How can a binder cover exposed aromatic rings while also satisfying the charged groups scattered among them? That is the problem at this site on a diphthamide synthase domain-containing protein from Bacillaceae, and the binder here is a nanobody. Every structure and change in binding described is a computational prediction, not an experimental observation.

Target sequence: MNKRYALSWSGGKDCTMVLHLLKAQGVDVACLVTTVPIETGRTFGHDEKMDLIDAQSKSLGIPVHFIQCRYDHYTEDFIHDLKKLKDEFALDGIAYGDIYLDGHFEWGERTAEAAGIEAVFPLKGKQAESAAMLDRFIETGYKALIIRVRRDKMDPKFLGRKLDESFAEDAAKTDCCPMGENGEFHTFVYDGPLFSEPINIEPGEVIESEASFRLDISLSIPAR

Starting nanobody: DVQLVESGGGLVQPGGSLRLSCAASGDTFHIYLMGWYRQAPGKQRELVATINIDGETFYADSVKGRFTISRDNAKNTVYLQMNSLRPEDTAVYYCNAGDGSGGRLVFQYWGQGTLVTVSS

Backbone model:
């Protein structure tokens, strides 16, 4: 009997790589799980619009559940919905895209235990392996766009670049984690082997803040 | 592994101003969201204002136009400028910080609180 998993879904490269690995192992990824703070209506940490995540869900053929969460009750709201999803999808576990931050593993294990399912971390590894992990992701053929960079870590010229070998070379000249595990950059995946069709995205304006630069992306209407 | 130290509370007359500060120390690299909550005697704790690492702010309706949250990322410090204070603003004000790396709010940290009393 194949295990049935939810997958924590940010729309970026890490969760896409997790999906890729799980599918290759014959695991049934029954649903994607995305948190949306009630306060903003955009995905947490990546500031993605919900319709972009819906587009990924449709192209991947995997339903997404949006957890409406409150900042001050975030973990409680997450566990609440995860219990409902366990019953709805007959889940054995939840997969997370965390790589090497111990507090994240502890949180993931605690939330899964509270919901009565297991936690798995398919990307778990050492910080020193992050460059090789980025190379492996690039080799898979998924197409991703850089949509956010930390001002203190990366130049805004990286925004809108494809996550390819040229990016990996340039990023290696910085002091960033090659996989951005410390929030140095965020990506949006719009195409690749598991996608039934590419997601047509239109880059918008660059939004500058004291801490970061963000490329505001949206779904585009195909040219006539 | 993150400590929050509030300061700036005190006694002030109606219509007066106070500025609260909250300094974060420790493993602060991953702190995405900071904010202020308050708890008046006999009431539940309520959100006052938040600011994320991008400088985007949110305010409770009861304080809009009177309070301003700001952030100094270099010092890992958040400020709450409170103007036109009213007796109903009397509360213990708590700083909150959330670790948001990995696309989730993994940890939340709370300060010990600072008392603001607005009375004549």
């Amino acid at each position: 009997m194949n295990k049935r998993y939810a997958l924590s879904w940010s729309g970026g490269k890490d969760c896409t790589m997790v999906l890729h690995l799980l599918k290759a192992q014959g695991v049934d990824v029954a649903c994607l799980v995305t948190t949306v703070p009630i306060e903003t209506g955009r995905t947490f940490g990546h500031d993605e619009k919900m319709d972009l995540i819906d587009a990924q869900s449709k192209s991947l053929g995997i339903p997404v559940h949006f957890i409406q969460c409150r900042y001050d009750h975030y973990t409680e709201d997450f566990i609440h919905d995860l219990k409902k999803l366990k019953d709805e999808f007959a889940l054995d576990g939840i997969a997370y895209g965390d790589i090497y931050l111990d507090g994240h593993f502890e949180w993931g294990e605690r939330t899964a235990e509270a919901a009565g399912i297991e936690a798995v971390f398919p990307l778990k590894g050492k910080q020193a392996e992050s460059a090789a992990m980025l190379d492996r992701f690039i080799e898979t053929g998924y197409k991703a766009l850089i949509i956010r960079v930390r001002r203190d870590k990366m130049d805004p010229k990286f925004l809108g670049r494809k996550l390819d070998e040229s990016f990996a070379e340039d990023a290696a000249k910085t002091d960033c984690c090659p996989m951005g595990e410390n929030g140095e950059f965020h990506t949006f995946v719009y195409d690749g082997p598991l996608f039934s069709e590419p997601i047509n995205i239109e880059p918008g304006e660059v939004i500058e803040s004291e801490a970061s630069f963000r490329l505001d992306i949206s779904l585009s209407i195909p040219a006539r | 592994d993150v400590q929050l130290v509030e300061s700036g509370g005190g006694l002030v007359q109606p219509g007066g101003s106070l500025r609260l500060s909250c300094a974060a120390s420790g493993d602060t690299f991953h702190i995405y969201l900071m904010g202020w909550y308050r708890q008046a005697p006999g009431k539940q704790r309520e959100l006052v204002a938040t600011i994320n690492i991008d400088g985007e702010t949110f305010y409770a309706d009861s304080v809009k136009g009177r309070f301003t949250i700001s952030r100094d990322n270099a010092k890992n410090t958040v400020y709450l400028q409170m103007n036109s204070l009213r007796p109903e603003d009397t509360a213990v004000y708590y700083c909150n910080a959330g670790d948001g790396s990995g696309g989730r709010l993994v940890f939340q940290y709370w300060g010990q609180g600072t008392l603001v009393t607005v009375s004549s």

Numbering runs sequentially along each chain, without an antibody scheme. At the start, the binder's CDR3 loop lies against the target's F44, Y71, Y74, H104 and W107, while CDR2 reaches toward the target's R148 and S209 to S212. Each variant is made from and compared with the best design so far, the incumbent.

What happens when G102M adds a side chain in CDR3? It is predicted to be tolerated, and the starting design stays. Glycine has no stable partner, whereas methionine rests against the target's D14 and G97. Added contact need not bring added benefit.

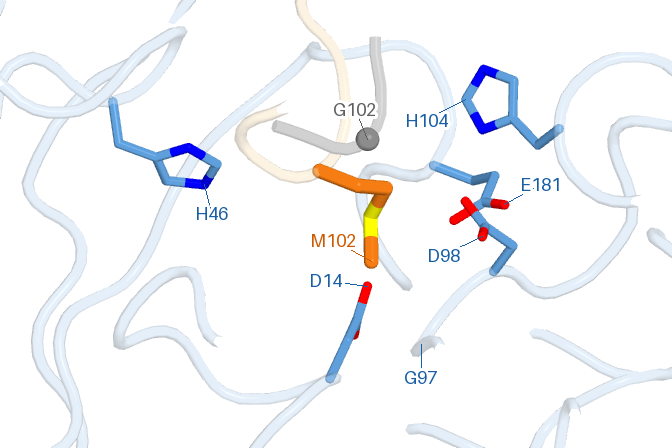
G102M near the target's D14 and G97, with the old side chain in gray, the new in orange and target residues in blue. Dashes in these pictures mark polar contacts in a single prediction; the text goes by what most predictions agree on, which may be fewer bonds.

What follows from R104K, which exchanges one positive residue for another? Predicted affinity is about the same, so arginine stays. Lysine keeps the salt bridge to the target's D98 and the packing against Y96 and W107, though not Y74. A long, positively tipped chain of either kind seems to serve.

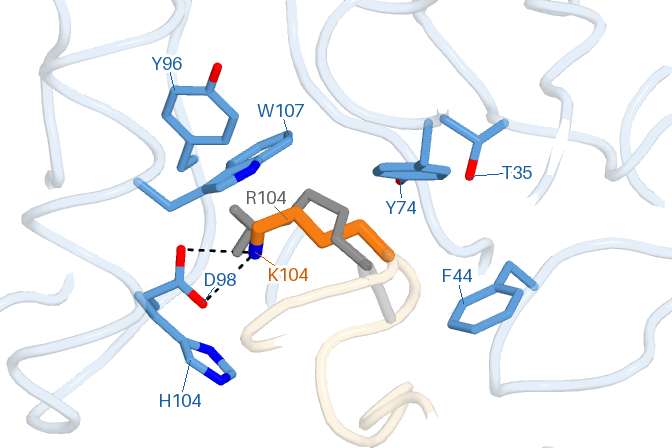
R104K among the target's Y74, Y96, D98 and W107.

How does T50G+L105D fare? The pair is predicted to be damaging and is dropped. In the incumbent, T50 in CDR2 touches the target's Y71, and L105 in CDR3 lies against the target's F44, Y71 and Y74. The variant cannot be placed reliably. Burying a carboxylate among rings is a plausible cost, but neither mutation is tested alone.

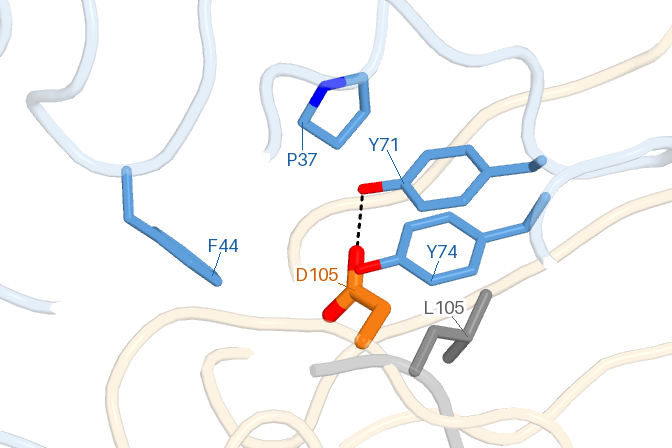
L105D with the target's F44, Y71 and Y74.

What does G100V do in CDR3? Predicted affinity is higher, and this variant becomes the incumbent. Glycine only grazes the target's F44, while valine packs against it, a natural pairing of nonpolar surfaces. The binder's S101 also gains contacts with the target's D98 and H104, and the binder's R104 with the target's F78, suggesting that the loop settles more closely.

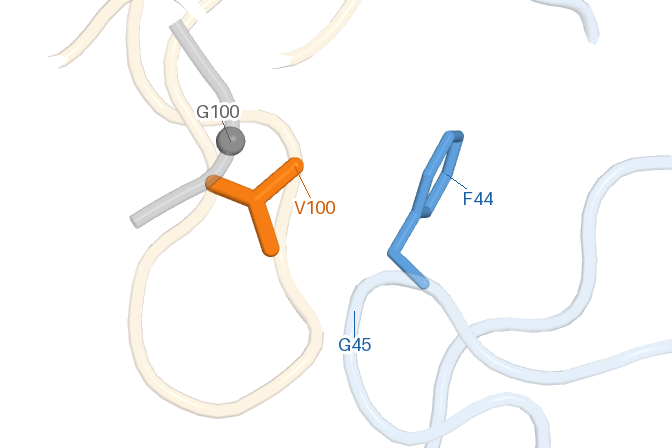
G100V beside the target's F44 and G45.

What is the effect of R104W? It is predicted to be severely damaging and is not kept. The incumbent's arginine hydrogen-bonds to the target's S8, pairs with D98 and lies against F78, Y96 and W107. With tryptophan, no dependable binding arrangement emerges. Its rigid double ring may be too bulky for this space.

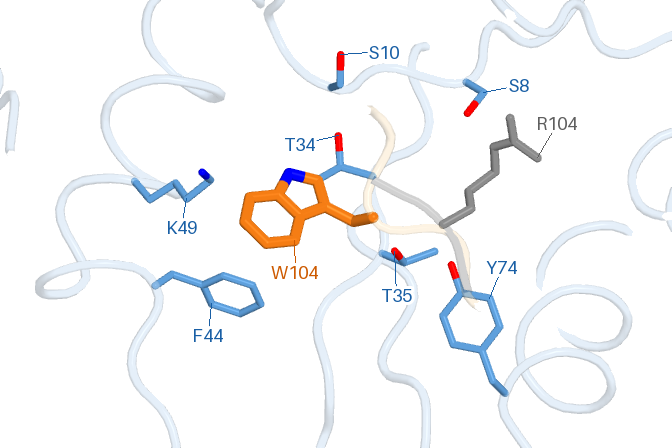
R104W near the target's S8, T35, F44 and Y74.

And R104H, at the same position? This mutation is predicted to be tolerated, leaving the incumbent in place. Histidine lacks the salt bridge to the target's D98, but hydrogen-bonds to S8 and Y74 and fits against Y74, F78, Y96 and W107. The bridge thus appears dispensable when a compact polar ring supplies other interactions.

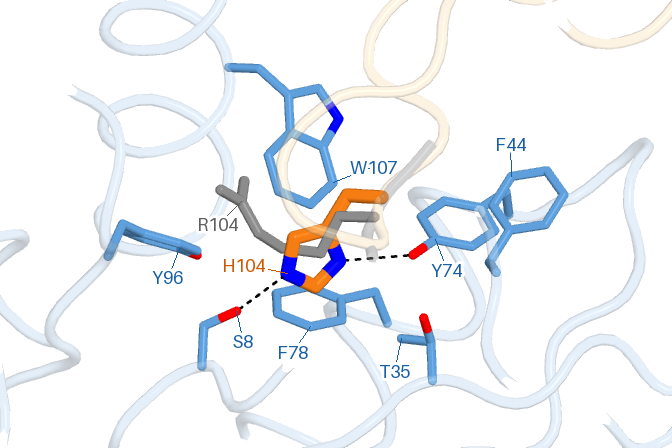
R104H among the target's S8, Y74, F78, Y96 and W107.

What comes of I31K+V106L, in CDR1 and CDR3? The combination is predicted to be advantageous, and both mutations carry forward. Binder position 31 has no lasting contact before or after. Leucine, like valine, lies against the target's H104 and W107, though a backbone hydrogen bond to W107 disappears. Among other shifts, the binder's D54 and E56 gain salt bridges to the target's R214. This variant alone cannot apportion the credit.

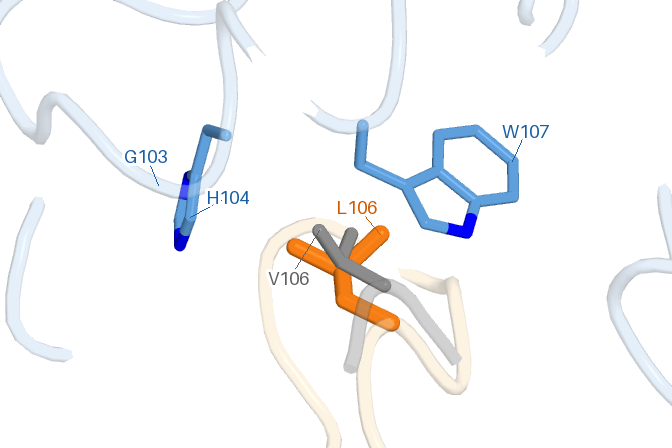
V106L with the target's G103, H104 and W107.

How does the design respond to L106N? Predicted affinity is far lower, so leucine remains. Asparagine still touches the target's H104 and regains the backbone hydrogen bond to W107, but no longer packs against that ring. A polar amide seems a poor substitute for hydrocarbon here, despite its similar size.

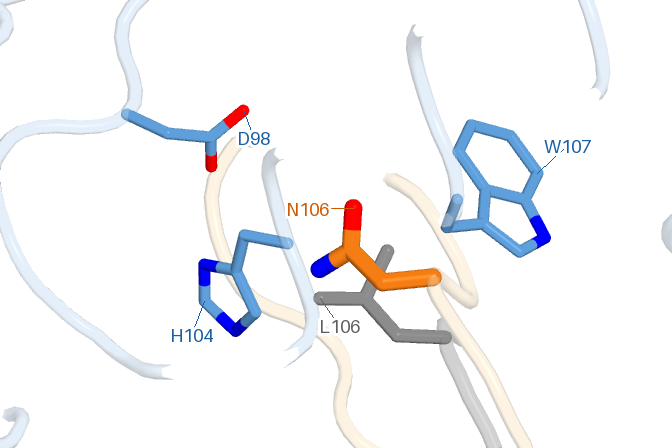
L106N near the target's D98, H104 and W107.

What if L33D+F107T replaces hydrophobic residues in CDR1 and CDR3? Predicted affinity hardly moves, and neither mutation is adopted. Aspartate only brushes the target's Y71, where leucine packed, and threonine loses phenylalanine's contact with the target's G103. These contacts may matter little, although a regained contact between the binder's I53 and the target's A211 could offset their loss.

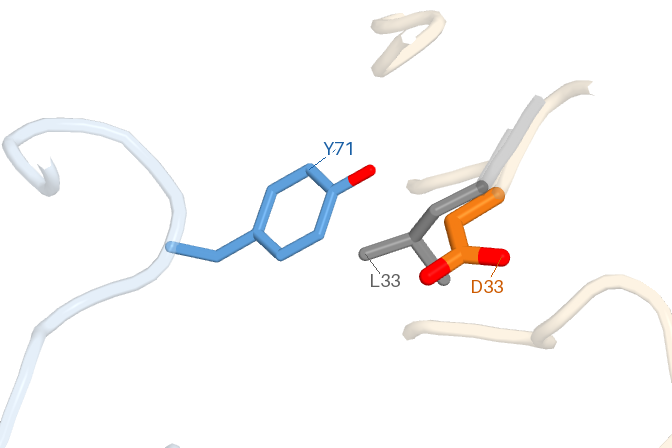
L33D beside the target's Y71.

Where does F58V, in CDR2, leave the design? Its predicted affinity is higher, making it the new incumbent. Both side chains touch the target's E39. Elsewhere, the binder's L33 gains packing against the target's F44, while the binder's D54 loses its bridge to the target's R214. A smaller residue may let the binder seat differently, but the contacts offer no clear explanation.

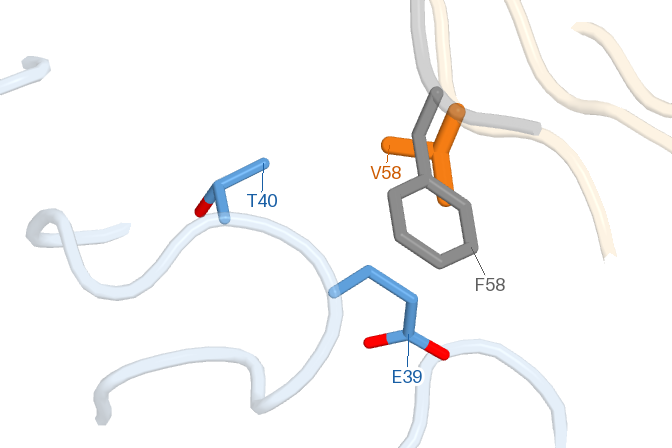
F58V next to the target's E39 and T40.

What happens when L106V restores the original residue? The reversal is predicted to be damaging, and leucine is retained. Both residues contact the target's H104 and W107, but the longer leucine probably covers them better. Because the binder's K31 stays put, this comparison supports a contribution from leucine itself to the earlier paired gain.

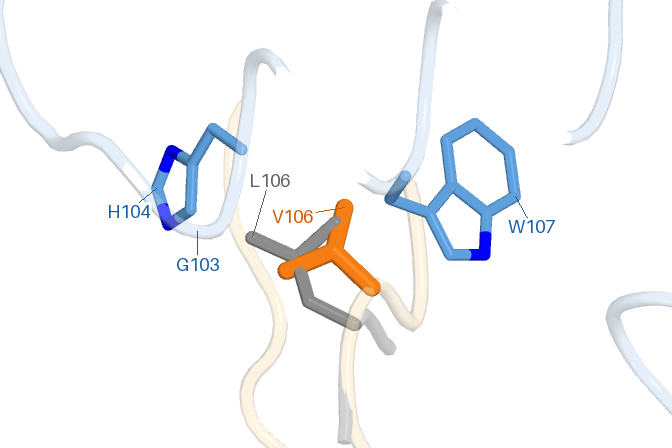
L106V with the target's G103, H104 and W107.

How does R104P compare with the incumbent? Predicted affinity is much lower, and the variant is discarded. Arginine lies against the target's Y74 and W107 and pairs with D98, whereas the proline variant has no trustworthy placement. Proline offers no polar side-chain group and restricts the backbone, so it may both vacate the site and distort CDR3.

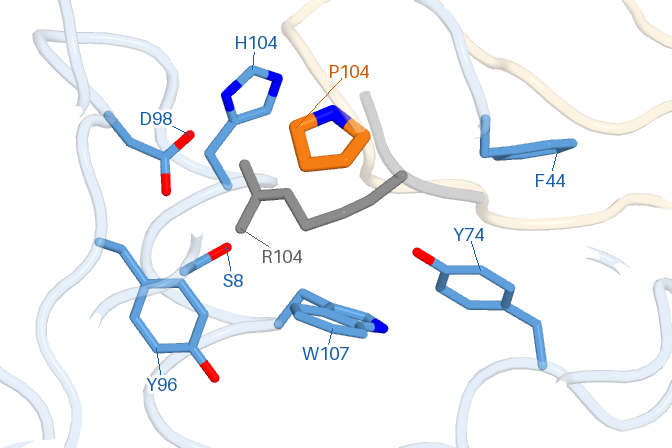
R104P laid onto the earlier design's pose, near the target's Y74, D98 and W107.

What does S101L bring to CDR3? It is predicted to be damaging, so serine stays. Serine both touches and hydrogen-bonds to the target's H104. Leucine keeps the touch and reaches the target's N182, but its side chain cannot make the bond. The extra nonpolar surface apparently fails to repay that loss.

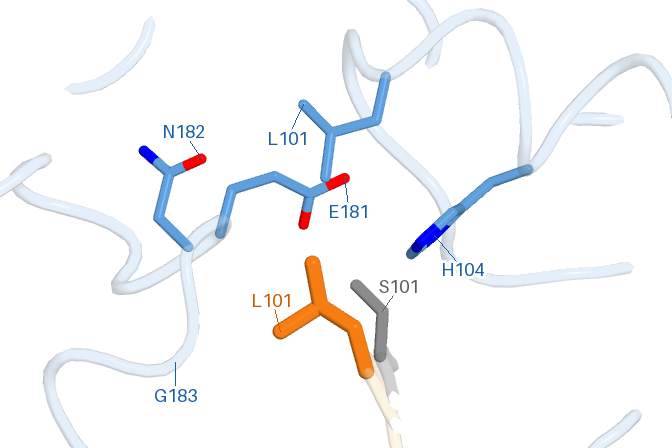
The binder's S101L near the target's L101, H104 and N182.

What about G102Q, one position along? The mutation is predicted to be tolerated, without displacing the incumbent. Glycine scarcely meets the target's H104, while glutamine hydrogen-bonds to the target's D14 and E181. Meanwhile, the binder's L33 and D54 lose contact with the target's F44 and S209, respectively. Gains and losses may cancel, or the new bonds may merely replace bonds to water.

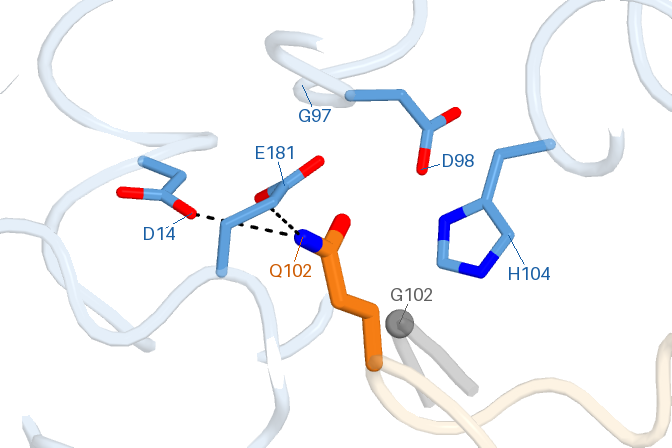
G102Q with the target's D14, H104 and E181.

What results when E56N removes a charge from CDR2? Predicted affinity is lower, and glutamate is kept. Glutamate sits near the target's similarly charged D47, and asparagine turns that apparent repulsion into a hydrogen bond. The contacts lost elsewhere are also lost with the tolerated G102Q, so the contacts leave this outcome unexplained.

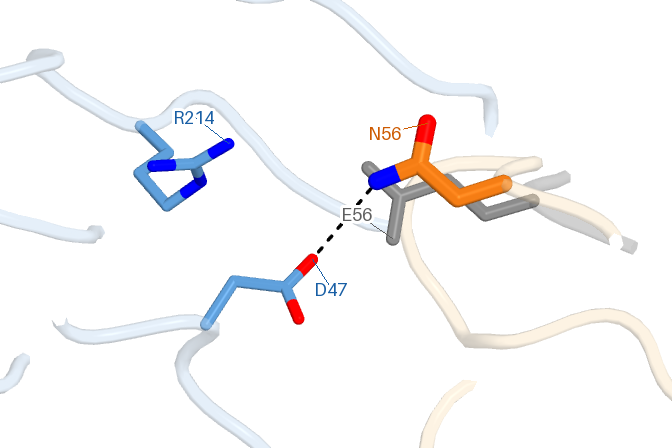
E56N near the target's D47 and R214.

How does F29V in CDR1 turn out? It is predicted to be advantageous and joins the incumbent. By this stage, neither residue holds a steady contact with the target. However, the binder's D54 trades its hydrogen bond to the target's S209 for bonds to the backbone of E210, A211 and S212. The benefit may be indirect, by a route that remains unclear.

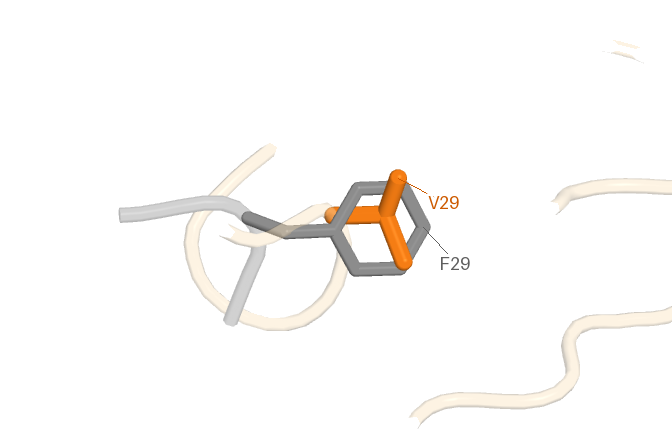
F29V, with the old binder laid onto the new pose and no target residue close enough to draw.

What does D54H+G55Y do to CDR2? The pair is predicted to be strongly damaging and is rejected. Histidine hydrogen-bonds to the target's D47 and S212, but lacks aspartate's salt bridge to R148 and its bonds to the target backbone. Tyrosine packs against and hydrogen-bonds to the target's E210, which glycine hardly reached, while the binder's R71 loses its salt bridge to that residue. Disrupting this polar network probably costs more than the new contacts return, though either mutation could be responsible.

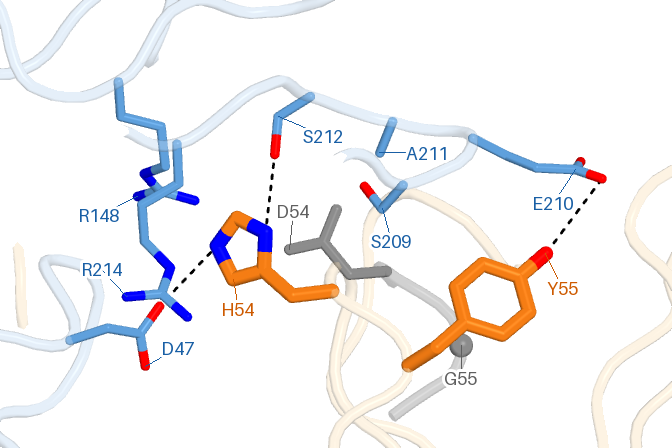
D54H+G55Y with the target's D47, R148, E210, S212 and R214.

The best design overall carries F29V+I31K+F58V+G100V+V106L, and its predicted affinity is far higher than that of the starting nanobody.

Final sequence: DVQLVESGGGLVQPGGSLRLSCAASGDTVHKYLMGWYRQAPGKQRELVATINIDGETVYADSVKGRFTISRDNAKNTVYLQMNSLRPEDTAVYYCNAGDVSGGRLLFQYWGQGTLVTVSS

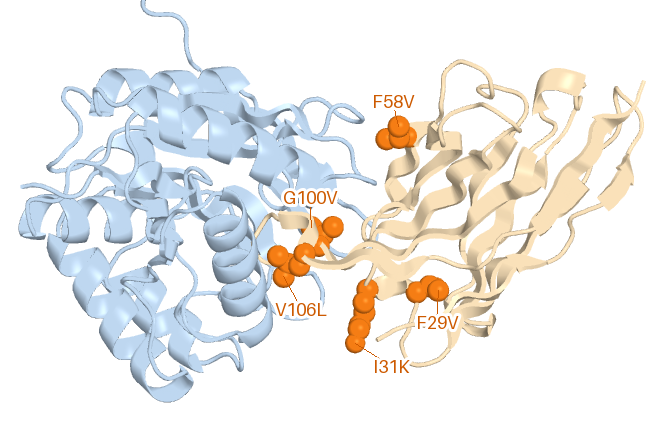
The whole final complex, with the target in pale blue, the binder in pale orange and side chains that differ from the start as orange spheres.

So what does this target want from a binder? The predictions favor aliphatic CDR3 side chains against its rings: valine at 100 for the target's F44, leucine at 106 for its H104 and W107, and probably leucine at 105 for its F44, Y71 and Y74. Between these, binder position 101 does better with hydrogen-bonding serine than with leucine, and 104 accepts arginine, lysine or histidine. Neither methionine nor glutamine improves on glycine at 102.

Outside CDR3, the predictions favor keeping the binder's D54 and G55 together, with the aspartate engaging the target's R148 and the backbone from E210 to S212. They also favor glutamate over asparagine at binder position 56 and valine over phenylalanine at 29 and 58, for less evident reasons. The binder changes they argue against most strongly are tryptophan or proline at 104, asparagine at 106 and the joint replacement of D54 and G55 with bulky rings.